Notes on a minibinder for a redoxin domain-containing protein

The target was a redoxin domain-containing protein from Chitinophagaceae, possibly a single domain of it.

Target sequence: MKWLMVLLICGIGNSLWAQTPKQDPPYKKNPVLPELEIMQPDNSLLTRNQLKKQATLIMYFSPDCDHCIQQMDEMSKRMNDLKKLQVVMVTYQPMEQLVDFVKKYKLADHSNFKTGRDIKFQLPGFYQIKSLPYFALYDKDFKLITTFESNTKVDKILKAFRK

Starting binder: MTKEEFRELMEKFLEEFRKTGKDDLEEFMDELLDFVRKELRKAEKGKKGADELFHGYMFELLPEILKEYEEIRKERKQ

Predicted structure:
């Protein structure tokens, strides 16, 4: 494989460069809610223009991830508090898994929750996601407030939003 | 499973996927995810954190995976 051989050669020679200097991830260079191409369970495409101008929490997750299940169990206890946010849950896993997850947590009953599959598989690179769940919190003007890596208490998310 | 063993699984998948004549990105990713998840779970049987390890390797290698998919799609158009 031509590109794999090139990557292997570059990877061997560039390992020290990957550690120093660190480049900012794309989300820090452009701290605005990125364009979205996420396929919803009803086979409709959700894009940024279809979101309300409202504080928005991106949650990148996987239905088969224990930490994501634990996170969703905690969020399910706090649905009323989370109504303050537009919550966009995104996965790279197959749609069948997403559909099952939406049913399990009855996410269709909560109008502030939108779910979908990242069909271009581009958000992990934009955020440089290393582990799940991953969060990016944006204000009502779609400017980045902060990110959270791994499980995050609902109170911490809400406190960051109020700032 | 080591990262290099995981990469070897990816290379094995890519070799077989090229034989199928398929070029749809979601189908590519669905088949890749299914294959590699099964193999990693076998290798990590009885160990905690298999799913975390799987997602970690996937995210680290995703740029390479997407570049390889683009090469396959490009070859189909020639």
């Amino acid at each position: 494989m031509k590109w794999l051989m090139v990557l292997l050669i570059c990877g061997i020679g560039n390992s020290l460069w990957a550690q120093t200097p660190k480049q900012d991830p794309p989300y820090k260079k452009n701290p605005v809610l990125p364009e979205l191409e996420i396929m919803q369970p009803d086979n409709s495409l959700l894009t940024r223009n279809q979101l309300k101008k409202q504080a928005t929490l991106i949650m990148y997750f996987s239905p088969d991830c224990d930490h994501c299940i634990q996170q969703m169990d905690e969020m399910s206890k706090r649905m009323n508090d989370l109504k303050k946010l537009q919550v966009v849950m995104v996965t790279y896993q197959p749609m069948e898994q997403l559909v099952d997850f939406v049913k399990k947590y009855k996410l269709a009953d909560h109008s502030n929750f939108k779910t979908g599959r990242d069909i271009k598989f581009q958000l992990p690179g934009f955020y440089q996601i290393k582990s799940l769940p991953y969060f990016a919190l944006y204000d009502k003007d779609f400017k980045l407030i902060t990110t959270f890596e791994s499980n995050t208490k609902v109170d911490k998310i809400l406190k960051a939003f109020r700032k | 499973m080591t990262k290099e063993e995981f990469r070897e699984l990816m290379e094995k998948f890519l070799e077989e996927f090229r034989k199928t004549g398929k070029d749809d990105l979601e189908e590519f990713m669905d088949e890749l995810l299914d294959f590699v998840r099964k193999e990693l779970r076998k290798a990590e049987k009885g160990k905690k954190g298999a799913d975390e390890l799987f997602h970690g390797y996937m995210f680290e290698l995703l740029p390479e995976i997407l570049k390889e998919y683009e090469e396959i799609r490009k070859e189909r158009k020639q």

The structures and all effects on binding come from a prediction model and are presumably sensible estimates, but none was measured.

Step 1 was L33Y, in the binder's second helix, and the model found it less likely to bind. The leucine had rested against target Y92. Tyrosine instead hydrogen-bonded to target D64 and Q93, while binder R37 lost its bond to Q93, R41 its salt bridge to D64, and M58 its contact with Y92. The larger, polar ring probably disturbed its neighbours. The starting design remained the current lead.

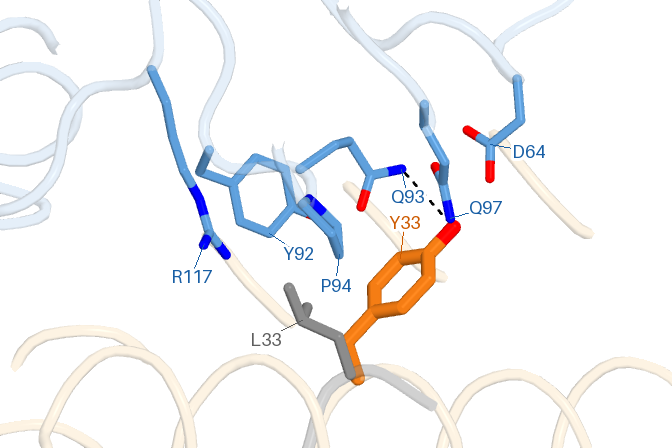
L33Y near target D64, Y92 and Q93, with the old side chain gray, the new one orange and target residues blue. Only one of the repeated predictions is pictured each time, with dashes for its possible hydrogen bonds; the text counts only contacts that most of the models share.

Step 2, H55Y in the third helix, made predicted binding far less likely. Histidine had fitted against target S62, Y92 and L132 and hydrogen-bonded to D64 and Y92. Tyrosine kept only a contact with Y92, the binder shifted, and its R37 lost the salt bridge to target D64. This polar site seemed too tight for the larger ring.

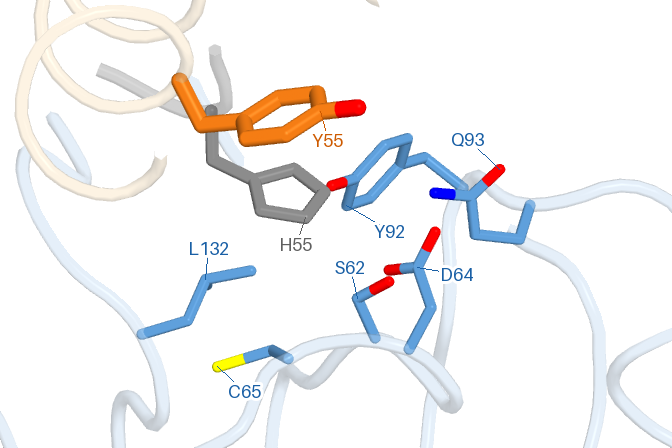
H55Y with target S62, D64, Y92 and L132.

Step 3 made E11K in the first helix, and the chance of binding was about the same by the model. Neither side chain held a steady contact with the target, which probably explains why reversing the charge mattered so little. The change was not kept.

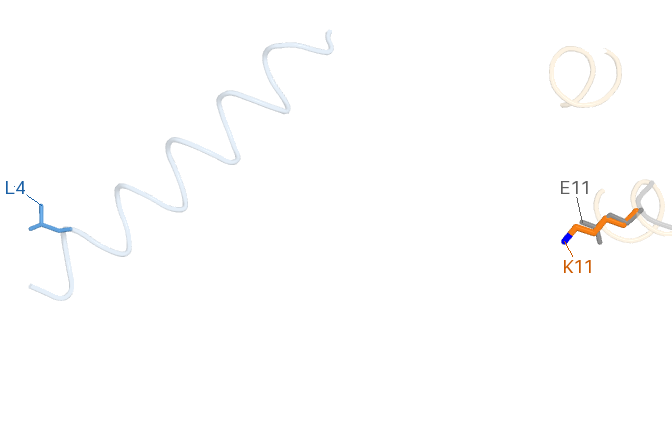
E11K with target L4.

Step 4 combined F54N, G56P and K67R in the third helix, giving a design the model considered far less likely to bind. F54 had only brushed target Y92 and Q93, and asparagine lost even that. Position 56 still grazed target K130, and position 67 made no lasting contact either way. Binder D30 left target P94, and R41 lost its salt bridge. Proline may have distorted the helix, but its effect was not isolated.

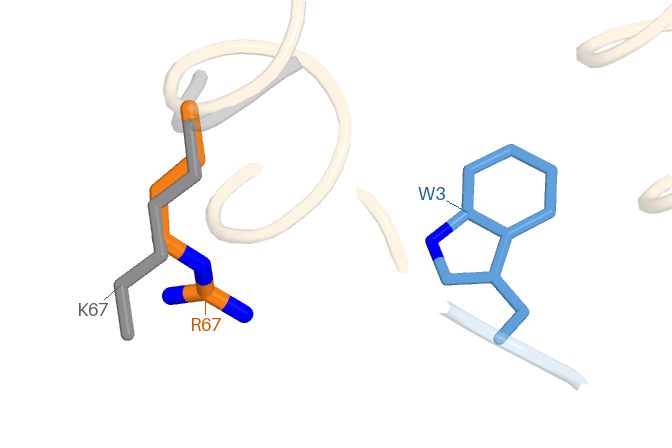
K67R with target W3.

Step 5 brought E26V and L33F in the second helix and L62Q in the third. Predicted binding became much less likely. Valine still touched target I119 but could not keep the glutamate's salt bridge to R117. Phenylalanine reached target P94 and F121 as well as Y92, while binder M58 lost Y92, as it had with L33Y. Glutamine traded a nonpolar contact with target P124 for a hydrogen bond to the F121 backbone. Crowding and lost hydrophobic contact were both plausible causes.

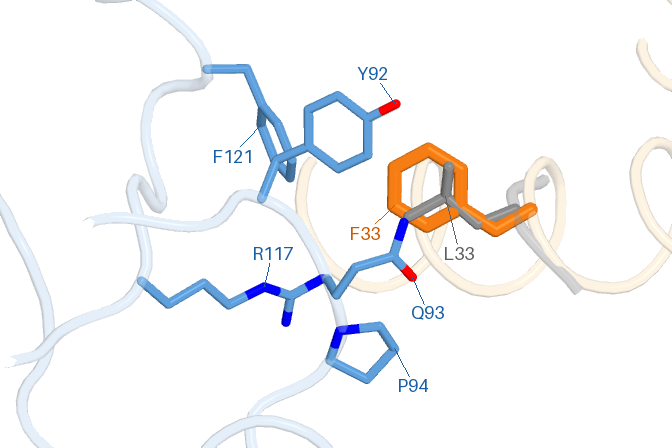
L33F with target Y92, P94 and F121.

Step 6 introduced R7H in the first helix with M29Q and R37V in the second, and by the model the design was far less likely to bind. It could no longer be placed reliably on the target. R7 had made no steady contact, but M29 had lain against target F121, and R37 had paired with D64 and hydrogen-bonded to Q93. Making the methionine site polar or removing the arginine's charge could each have been costly.

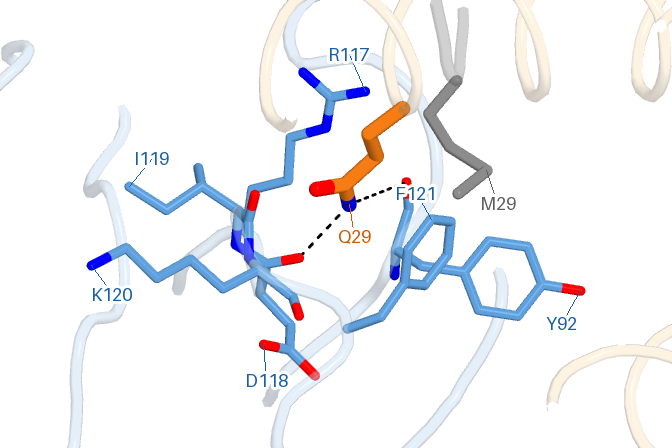
M29Q with target Y92, I119 and F121.

Step 7 joined E26V with the third-helix changes L62Y and E70L, leaving the predicted likelihood of binding essentially unchanged. Valine again gave up the salt bridge to target R117, and position 70 stayed clear of the target. Tyrosine kept the leucine's contact with target P124, added Y92 and F121, and hydrogen-bonded to the F121 backbone, although binder L66 lost F121. Gains and losses may have cancelled. E26V evidently could be tolerated in some settings, but the current lead stayed as it was.

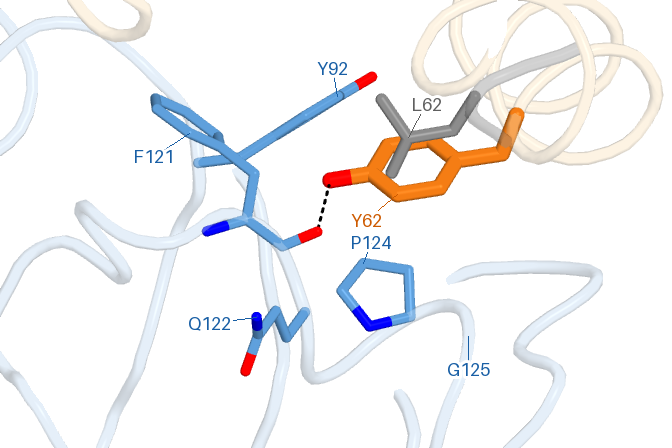
L62Y with target Y92, F121 and P124.

Step 8 made R18F in the first helix and F59R and E64V in the third. The model judged the result much less likely to bind. Position 18 lay off the interface, and valine lost binder E64's contact with target W3. F59 had nestled among target Y60, Y92, P124, I129 and L132, whereas arginine turned to the backbone of I129 and K130. The binder moved, pulling its L25 and M29 off target F121. Putting a charge into the hydrophobic pocket was the likeliest cause, though it was not tested alone.

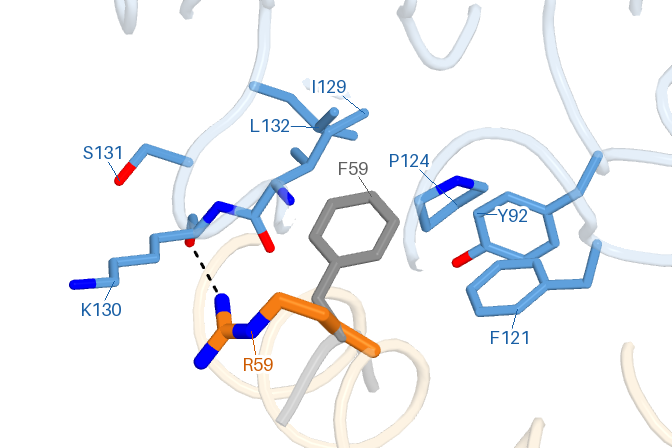
F59R with target Y92, P124, I129, K130 and L132.

Step 9, E68R in the third helix, was about as likely to bind as the current lead in the prediction. Glutamate had touched and hydrogen-bonded to target W3, and arginine made no steady contact. Binder E52 meanwhile picked up target H67. The W3 contact appeared dispensable, and the change was set aside.

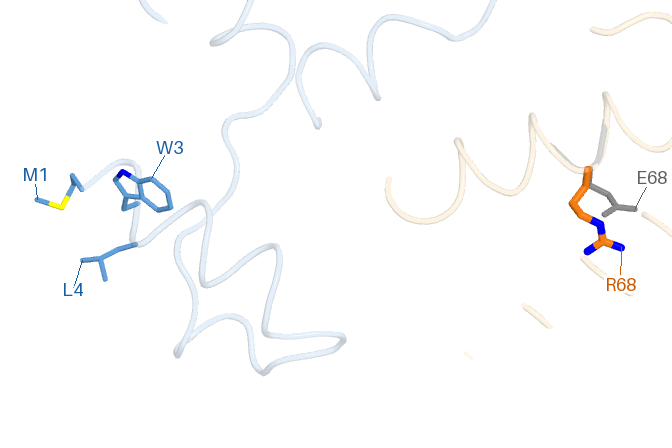
E68R with target M1, W3 and L4.

Step 10 put M29Y in the second helix and E64Y and L66N in the third, and the modelled chance of binding fell sharply. No dependable arrangement of the complex emerged. Binder M29 and L66 had both leaned on target F121, and binder E64 on W3. A bulky ring and a small polar amide may have spoiled the fit around F121, but the changes could not be separated.

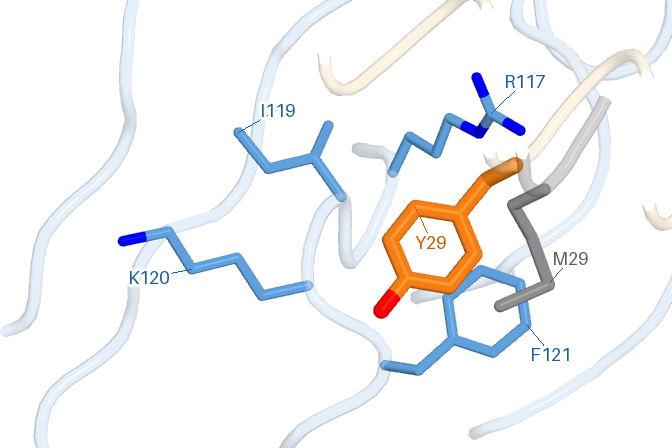
M29Y with target I119, K120 and F121.

Step 11 was M29R alone, which the model also rated far less likely to bind. Methionine had covered target F121, and with arginine there the binder's position became uncertain. Together with the glutamine and tyrosine designs, this suggested that the site needed a flexible, nonpolar side chain. Nearby target R117 may also have repelled the new charge.

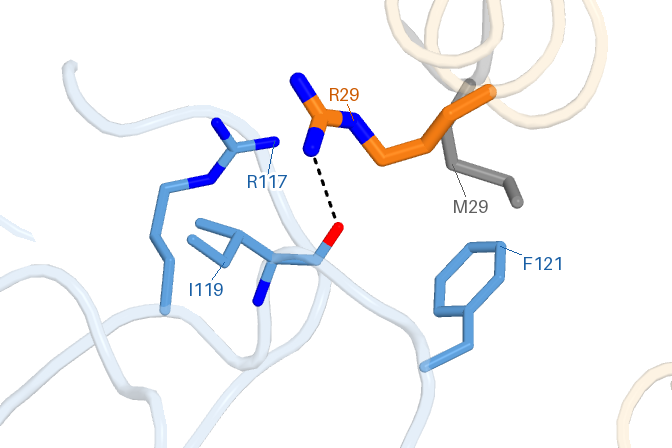
M29R with target R117, I119 and F121.

Step 12 grouped H55Q, E64L and E68M in the third helix. Binding was far less likely by the model. Glutamine touched only target L132, losing the histidine's hydrogen bonds to D64 and Y92, and the other changes gave up target W3. The binder shifted, and R41 lost its salt bridge. Since E68R had shed a W3 contact harmlessly, position 55 was the stronger suspect, and being polar was apparently not enough there.

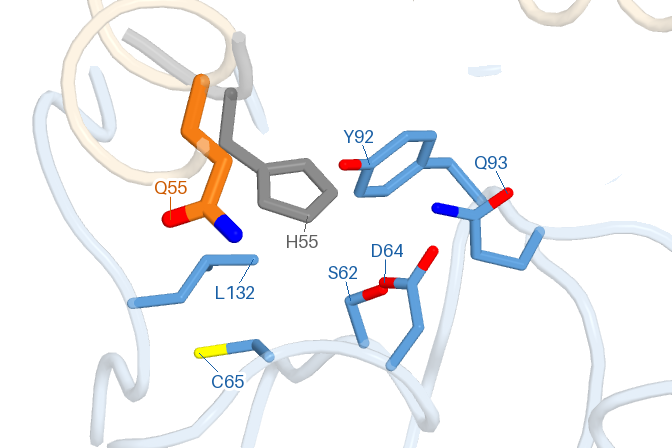
H55Q with target S62, D64, Y92 and L132.

Step 13 tried F59L in the third helix, with no real difference in the predicted chance of binding. Leucine lost target Y60 and Y92, kept P124, I129 and L132, and added S131. The pocket seemed to need hydrophobic bulk more than an aromatic ring. The current lead kept its phenylalanine.

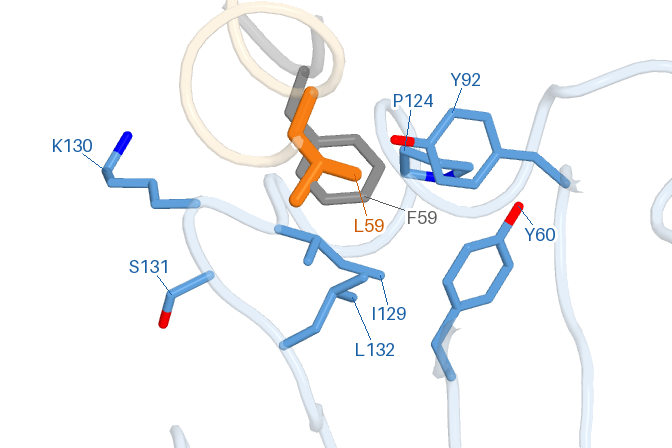
F59L with target Y60, Y92, P124, I129 and L132.

Step 14 made R37K in the second helix, and the model found it more likely to bind. Lysine preserved both the salt bridge to target D64 and the hydrogen bond to Q93, and binder L33 gained a contact with Q93. The slimmer charged group may have fitted more easily, though the contacts changed too little to explain the gain. This design became the current lead.

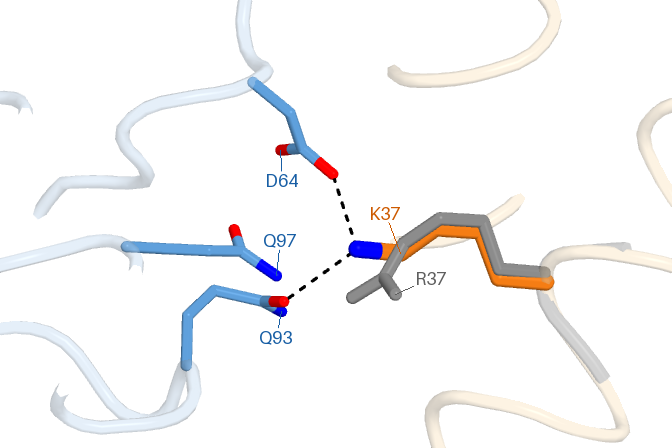
R37K with target D64, Q93 and Q97.

Step 15 added L33I in the second helix and A50V and H55D in the third. The design was more likely to bind than the current lead, by the model. Isoleucine kept target Y92 and exchanged Q93 for P94, while position 50 remained off the interface. In the R37K design, H55 had hydrogen-bonded to target S62, D64 and Y92. Aspartate kept the S62 and Y92 bonds and added Q93, despite now sitting near the like charge of D64. Binder E52 also reached target C65 and the backbone of D66. A compact hydrogen-bonding group at 55 probably suited the site, but no single change could be credited. All three were kept.

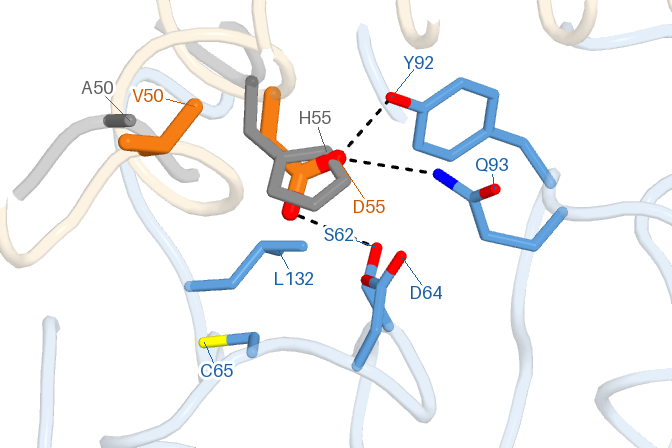
H55D and A50V with target S62, D64, Y92 and Q93.

The best design overall carried L33I, R37K, A50V and H55D. It was predicted to be more likely to bind than the start, with a confidently modelled interface.

Final binder: MTKEEFRELMEKFLEEFRKTGKDDLEEFMDELIDFVKKELRKAEKGKKGVDELFDGYMFELLPEILKEYEEIRKERKQ

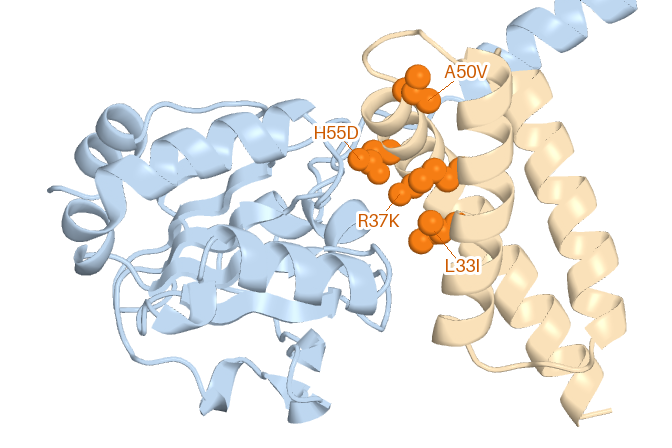
The final complex, with the target pale blue, the binder pale orange and side chains that differ from the start as orange spheres.

For this target, the predictions favored hydrophobic contacts bordered by well-placed polar groups on the binder's second and third helices. They favored methionine at binder position 29 against target F121, phenylalanine or leucine at 59 in the pocket of P124, I129 and L132, and leucine or isoleucine at 33 against Y92. Position 62 did best with a side chain that kept contact with target P124. Position 55 suited histidine or aspartate, able to hydrogen-bond to target Y92 and its neighbours. Position 37 suited a positive charge facing target D64, with lysine ahead of arginine. The final design also retained salt bridges from binder R41 to target D64 and from binder E26 and D30 to target R117, while the contacts with target W3 seemed optional.

The clearest things to avoid in the predictions were arginine at binder position 29 and tyrosine at 33 or 55. Glutamine or tyrosine at 29, phenylalanine at 33, valine at 37, asparagine at 54 or 66, glutamine at 55 or 62, proline at 56 and arginine at 59 also looked unfavorable, though each was seen only alongside other changes.